Student: We start with a nanobody against a HEAT repeat domain-containing protein from Deinococcus.

Target sequence: MMTAVHDLLATALSRRVASTDALGALGLLLEAARATQPAGDDGGLADLLPPELARHRLTDTERRKVIAELSRTLRRQRTLNHSLIWALNKSADPVILPVLERALKSEQQDAASEALNGLALFWPDSAAAVEHAAQSGQGDVKAQAQDLLERGRQADNK

Starting nanobody: EVQLVESGGGLVQAGESLRLSCAASGSSFFLYMMGWYRQPPGKQREGVAAIDSIGITGYAESVKGRFAISKANAKNTVYLQMNSLRPEDTAVYYCKVTYFLEKYWGQGTQVTVSS

Co-folded model of the target and the binder:
């Protein structure tokens, strides 16, 4: 099983292969590793994992390694891979906040939009970054940030 | 506020196909995850298929290879193509959207597959 996670990481980070499937598998494993998944089986994407992946739970060491390697790779990318950002978001680990904030500033709308999806998980800690994007952002990312800001303020009032 | 409207259910014979649609309306929004759930007669609601913001899909084992989820972001719509239907697929099918910290459910559409 450690070999399978290592192989997924190698595949996901290969520059020769667009690795959406490998990033998808890693994201689902990161999501499944969250002990705080809501009860009541909302039927989240992780609940629909292939059986072989659904049985595997990342150890804390594996989880930290996956998050660290994806974060390091994202920081080095000139053209940001929004599927990599998506996979990091599935961890819901606050350690990813700095890479999300960097990705939000990207001119790539897909990367910035996915960074906003991730920042929503850390409301209200993410409020300043969201507010900046709602004021100074462009296009659909600005609109997304404005909606997130409004909904976050509504949630704070409850 | 997101409002969800399902359509496309009905009565069909085993082996036939149906396509369900779920249109999301209301304020401007980005959908984080969209999915289909079903509640068979006398059973608990169960997940069927889900698709996330970047198009990654997941399926219950019982429907893999027969059902396909897709979305049209410009229309805020998620689809469920159901092929090779079986009587055990009979259920009320519900659309679900996870948006920000909230979950929204549709009212459901009945699918009945006769033998």
């Amino acid at each position: 099983m450690m070999t399978a996670v290592h192989d997924l990481l190698a595949t996901a980070l290969s520059r020769r292969v667009a690795s959406t499937d490998a990033l998808g598998a890693l994201g689902l494993l990161l999501e499944a590793a969250r002990a705080t998944q809501p009860a009541g089986d909302d039927g989240g994407l992780a609940d629909l994992l292939p059986p072989e992946l659904a049985r595997h739970r990342l150890t804390d060491t594996e989880r930290r390694k996956v998050i660290a390697e994806l974060s390091r790779t994202l920081r080095r990318q000139r053209t940001l891979n929004h599927s990599l950002i998506w996979a990091l978001n599935k961890s819901a680990d606050p350690v990813i906040l700095p890479v999300l904030e960097r990705a939000l500033k990207s001119e790539q709308q897909d990367a910035a939009s996915e960074a906003l999806n991730g920042l929503a998980l850390f409301w209200p800690d993410s409020a300043a970054a969201v507010e900046h994007a709602a004021q100074s952002g462009q296009g659909d990312v600005k609109a997304q940030a404005q909606d997130l800001l409004e909904r976050g303020r509504q949630a704070d009032n409850k | 506020e997101v409002q969800l409207v399902e359509s496309g259910g009905g009565l069909v014979q085993a082996g036939e196909s149906l396509r369900l649609s779920c249109a999301a309306s209301g304020s401007s929004f980005f959908l984080y995850m969209m999915g289909w759930y079903r509640q068979p007669p006398g059973k608990q609601r169960e997940g069927v298929a889900a698709i996330d913001s970047i198009g990654i899909t997941g399926y219950a084992e019982s429907v893999k290879g027969r059902f396909a989820i897709s979305k049209a972001n410009a229309k805020n719509t998620v689809y469920l193509q159901m092929n090779s239907l079986r009587p055990e697929d009979t259920a009320v099918y519900y659309c679900k959207v996870t948006y920000f910290l909230e979950k929204y459910w549709g009212q459901g559409t009945q699918v009945t597959v006769s033998s």

How does it sit?

Tutor: With each chain numbered sequentially, CDR2 lies against the target's L45, H82, S83 and W86, CDR1 meets its N117 and Q144, and CDR3 reaches its A120, D147, L148 and R151. All structures and outcomes here are model predictions, untested by experiment.

Student: The first step mutates the nanobody with S28K/M33W/Y104W. In CDR1, S28 grazes the target's D147 and M33 rests on G44 and L45; in CDR3, Y104 hydrogen-bonds to R151.

Tutor: This is predicted to destabilize the complex, so the starting design remains the parent, our best so far. The variant has no reliable placement. All three side chains grow, so crowding is plausible.

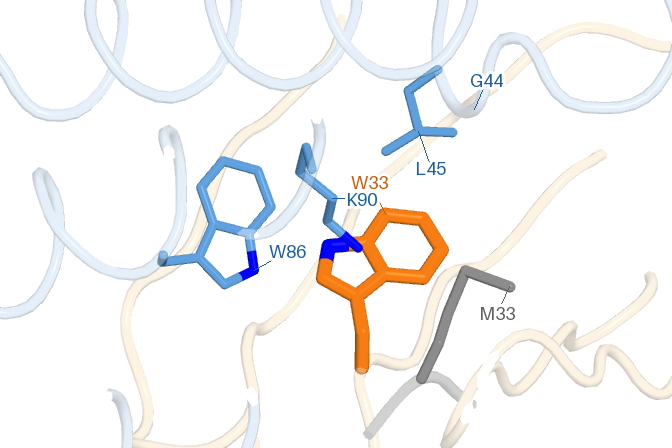
M33W near the target's G44, L45 and W86, with the old side chain gray, the new one orange and target residues blue. Dashes in these pictures mark polar contacts in a single prediction; the text counts only contacts that most of the models share.

Student: What about Y99Q/F100W in CDR3? Y99 lies against the target's D147 and R151, hydrogen-bonding to both, while F100 contacts A120, W123, L148, R151 and G152.

Tutor: A large predicted loss, with no dependable binding position. Glutamine can hydrogen-bond but lacks tyrosine's flat ring, and tryptophan may overfill the phenylalanine's space. Either could be responsible.

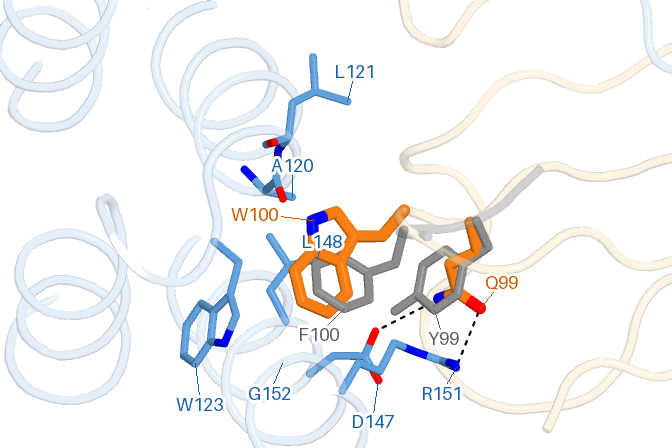
Y99Q/F100W beside the target's A120, D147, L148 and R151.

Student: Next is M33F/S53A. M33 covers the target's G44 and L45, and S53 in CDR2 hydrogen-bonds to its E114.

Tutor: The pair is predicted to weaken binding greatly, leaving the placement uncertain. Alanine has no hydroxyl to offer E114, and a rigid ring may fit less easily than flexible methionine.

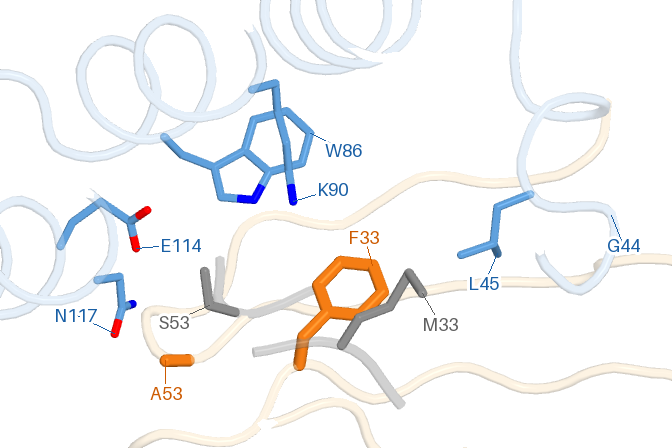
M33F/S53A with the target's G44, L45 and E114.

Student: And Y59A/Y99L? Y59 in CDR2 only brushes the target's L48, while Y99 bonds to D147 and R151.

Tutor: That is predicted to be very damaging, and no clear docking emerges. Leucine cannot reproduce those hydrogen bonds, though losing the ring at 59 might also unsettle the nanobody itself.

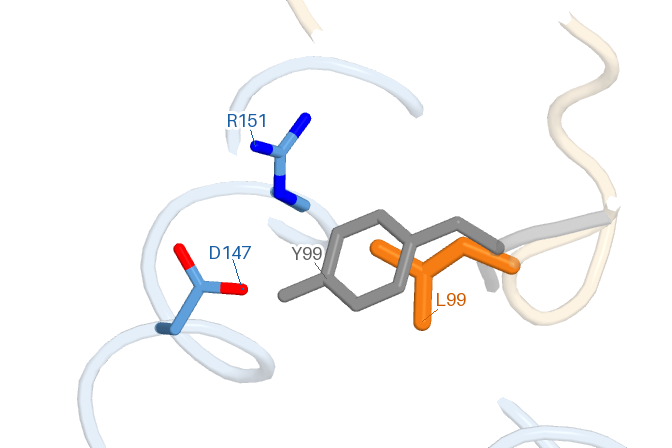
Y99L, laid onto the parent's pose, by the target's D147 and R151.

Student: Y59D/Y99L replaces the same tyrosines, this time putting an acid near the target's L48.

Tutor: Again a large predicted loss without a trustworthy pose. The shared Y99L is a natural suspect, but both variants also remove Y59, so the effects cannot be separated.

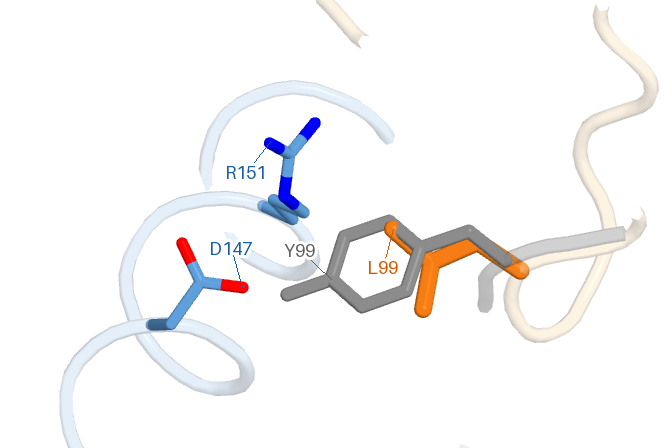
The target's D147 and R151 with Y99L, superimposed on the parent's pose.

Student: D52E/I54P changes CDR2. D52 touches the target's L45 and W86, hydrogen-bonding to the latter, and I54 sits against H82, S83 and W86.

Tutor: This is predicted to stabilize the complex and becomes the parent. E52 keeps the old contacts, adding a hydrogen bond to the L45 backbone and a salt bridge with the target's K90. P54 retains isoleucine's partners, and elsewhere the nanobody's E102 pairs with R151. Glutamate's extra carbon probably brings the charge within reach of K90, while proline may stiffen the loop.

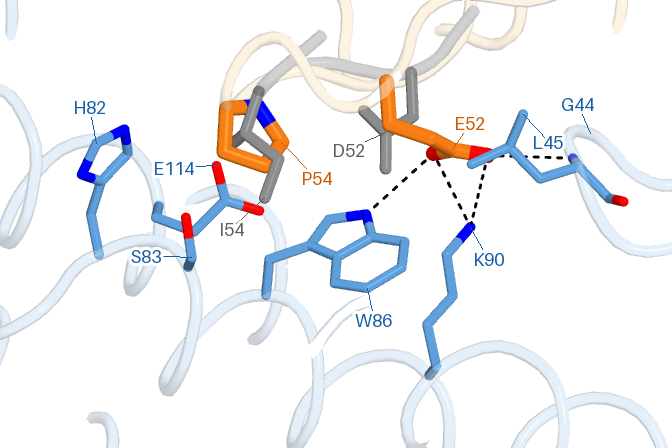
D52E/I54P among the target's L45, H82, S83, W86 and K90.

Student: Then G58D/F100K? G58 in CDR2 lightly contacts the target's L45 and L48, and F100 lies by A120 and L148.

Tutor: The complex is predicted to be strongly destabilized, with its arrangement unresolved. Both mutations put charge beside nonpolar side chains, where shedding water is likely costly.

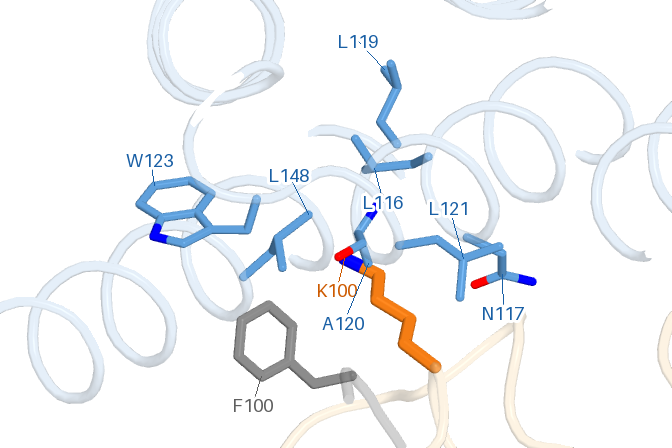
F100K, placed on the parent's pose, near the target's L116, A120 and L148.

Student: How does S28D/S53R fare? S28 skims the target's D147, and S53 bonds to E114.

Tutor: It brings a steep predicted loss and no convincing placement. Aspartate may be repelled by D147, and arginine, although opposite in charge to E114, may be too long for serine's spot.

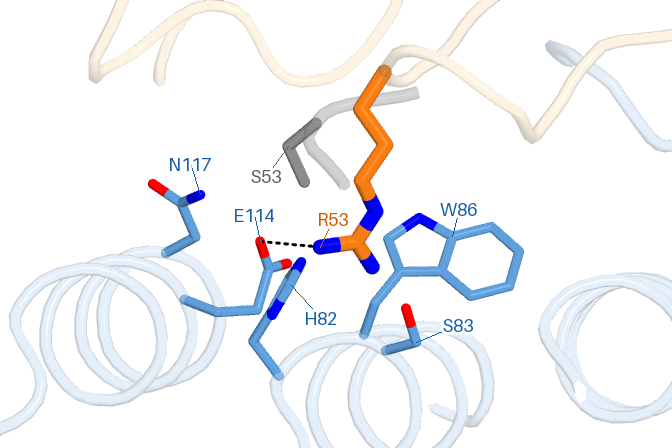
S53R alongside the target's W86, E114 and N117.

Student: Consider Y32T/P54W. Y32 in CDR1 leans on the target's N117, and P54 on H82, S83 and W86.

Tutor: Binding is predicted to weaken sharply, and the pose is undetermined. A site that accommodates isoleucine and proline may lack room for tryptophan, though threonine could contribute too.

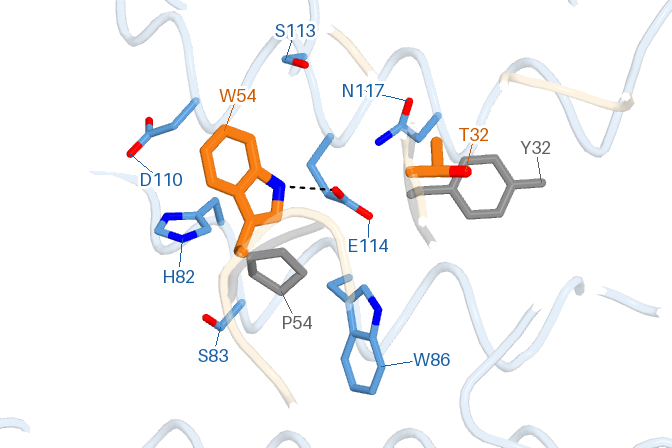
Y32T/P54W with the target's H82, S83, W86 and N117.

Student: F30Y/L31F alters CDR1. In the parent, F30 contacts the target's D140 and Q144, while L31 just grazes N117.

Tutor: A large predicted gain, and both mutations carry forward. Y30 lies against different target residues, S113, E114 and N117, and hydrogen-bonds to E114; F31 still only grazes N117. The nanobody's S28 gains a bond to D140 and its K96 bonds to the backbone of D41 and D42, while F100 loses R151 and G152. The new hydroxyl plausibly anchors the loop, but Y30 is not tested alone.

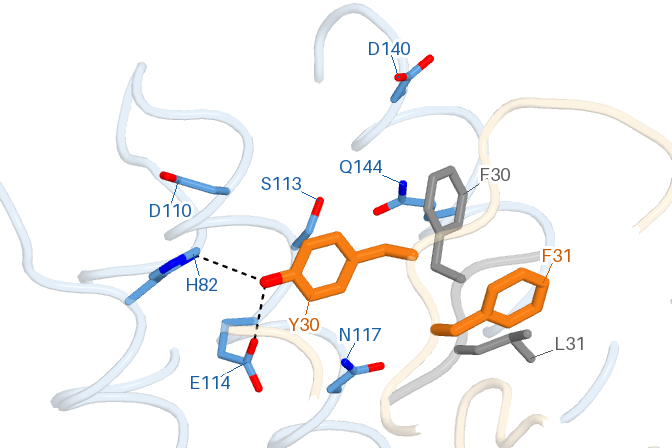
F30Y/L31F near the target's S113, E114, N117, D140 and Q144.

Student: What of F31H/E52I? F31 hardly meets the target, whereas E52 bonds to its L45 backbone, W86 and K90.

Tutor: This is predicted to be highly damaging, with no settled pose. Isoleucine's side chain can form neither hydrogen bonds nor a salt bridge, which seems the likelier cause.

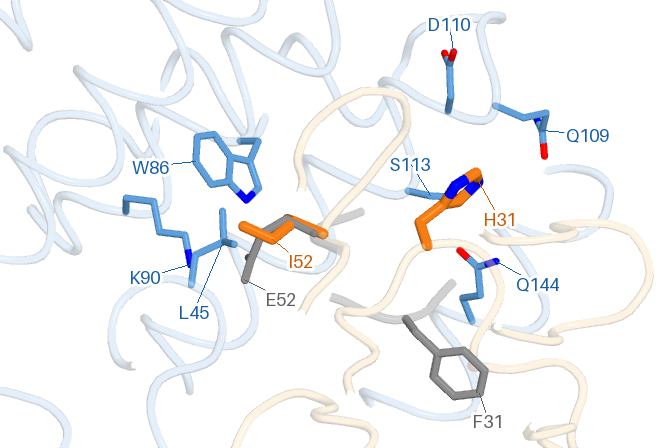
F31H/E52I, overlaid on the parent's pose, with the target's L45, W86, K90 and S113.

Student: Now Y30H/S53R/K103R. Y30 and S53 both bond to the target's E114, and K103 in CDR3 forms a salt bridge with D42.

Tutor: Together they are predicted to destabilize the complex severely. R53 does make a salt bridge with E114 and a backbone hydrogen bond to W86. But H30 only skims S113 and Q144, R103 has no lasting contact, and the nanobody's S28 loses its bond to D140. Although its K96 now pairs with D42, the new bridges apparently cannot offset the losses.

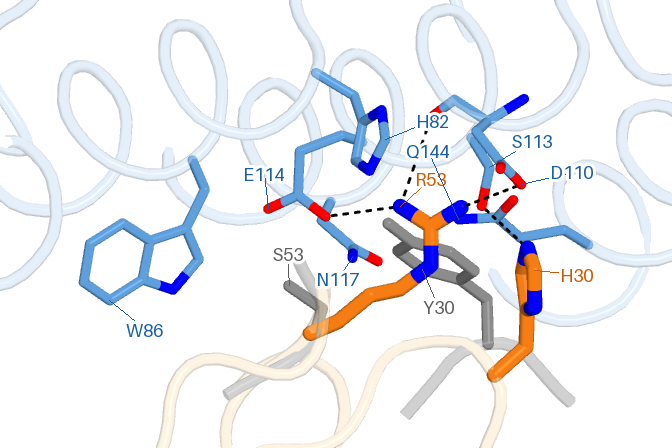
Y30H/S53R by the target's W86, S113, E114 and Q144.

Student: And S53K/Y104S, which replaces hydrogen-bond partners of the target's E114 and R151, respectively?

Tutor: The predicted loss is large. K53 merely brushes W86 and E114, and S104 makes no steady contact. The nanobody shifts: its F100 gains contacts, but Y30 loses S113 and its bond to E114. The longer lysine may displace the neighbouring loop.

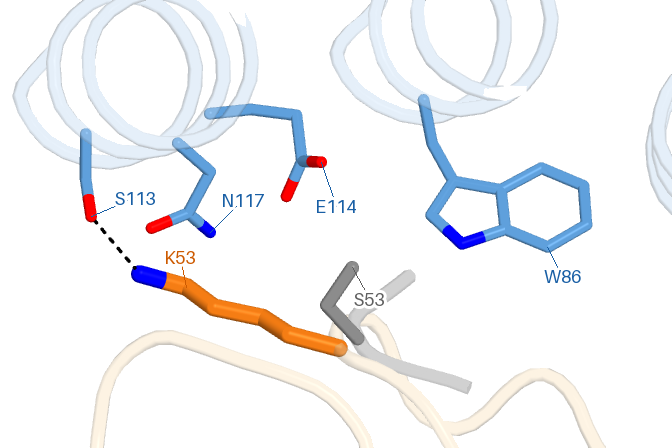
S53K next to the target's W86, S113 and E114.

Student: Take Y32K/I56Y/Y104F. Y32 rests on the target's N117, I56 in CDR2 on T20, G24, L45 and W86, and Y104 bonds to R151.

Tutor: The combination is predicted to be advantageous and becomes the parent. Y56 lies against T20, G24, S83 and W86 and hydrogen-bonds to the backbone of T20 and G24. K32 and F104 make only glancing contact, and the nanobody's K96 loses its backbone bonds. Y56 probably drives the gain by combining a broad ring with a hydroxyl, though it is not isolated. The bond from position 104 appears dispensable here.

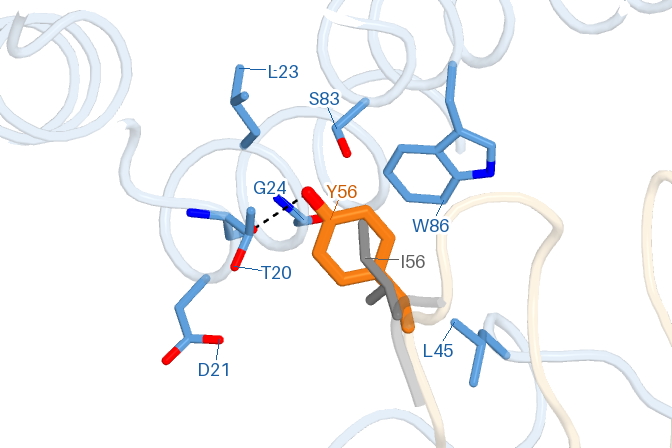
I56Y against the target's T20, G24, S83 and W86.

Student: What happens with E52W/F104D? E52 engages the target's L45, W86 and K90, while F104 just brushes R151.

Tutor: Binding is predicted to weaken markedly, with no credible pose. Like isoleucine, tryptophan cannot pair with K90, and it adds bulk. The slight contact at 104 says little about aspartate's part.

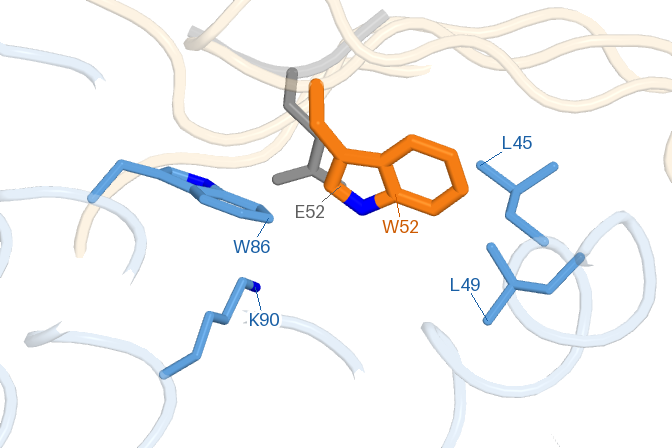
E52W beside the target's L45, W86 and K90.

Student: Which design is best overall, and what does this target want?

Tutor: The best carries F30Y/L31F/Y32K/D52E/I54P/I56Y/Y104F, a large predicted gain over the start, with a confidently modelled interface.

Final nanobody: EVQLVESGGGLVQAGESLRLSCAASGSSFYFKMMGWYRQPPGKQREGVAAIESPGYTGYAESVKGRFAISKANAKNTVYLQMNSLRPEDTAVYYCKVTYFLEKFWGQGTQVTVSS

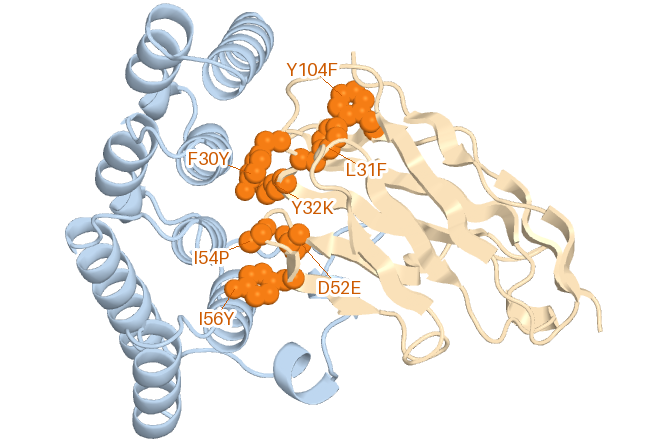
The whole final complex, with the target pale blue, the nanobody pale orange and side chains differing from the start as orange spheres.

Tutor: Around the target's W86, the predictions favor glutamate at nanobody position 52 to reach K90, a compact residue at 54, and tyrosine at 56 to bond with the T20 and G24 backbone. They favor hydroxyls from Y30 and S53 toward the target's E114, and from S28 toward its D140. In CDR3, they favor keeping Y99 at the target's D147 and R151, F100 against its A120 and L148, and E102 paired with R151.

They argue against aromatic rings at 33, long basic side chains at 53, losing the acid at 52, tryptophan at 54, and replacing Y99 or F100. Since every step combines mutations, each preference remains an inference.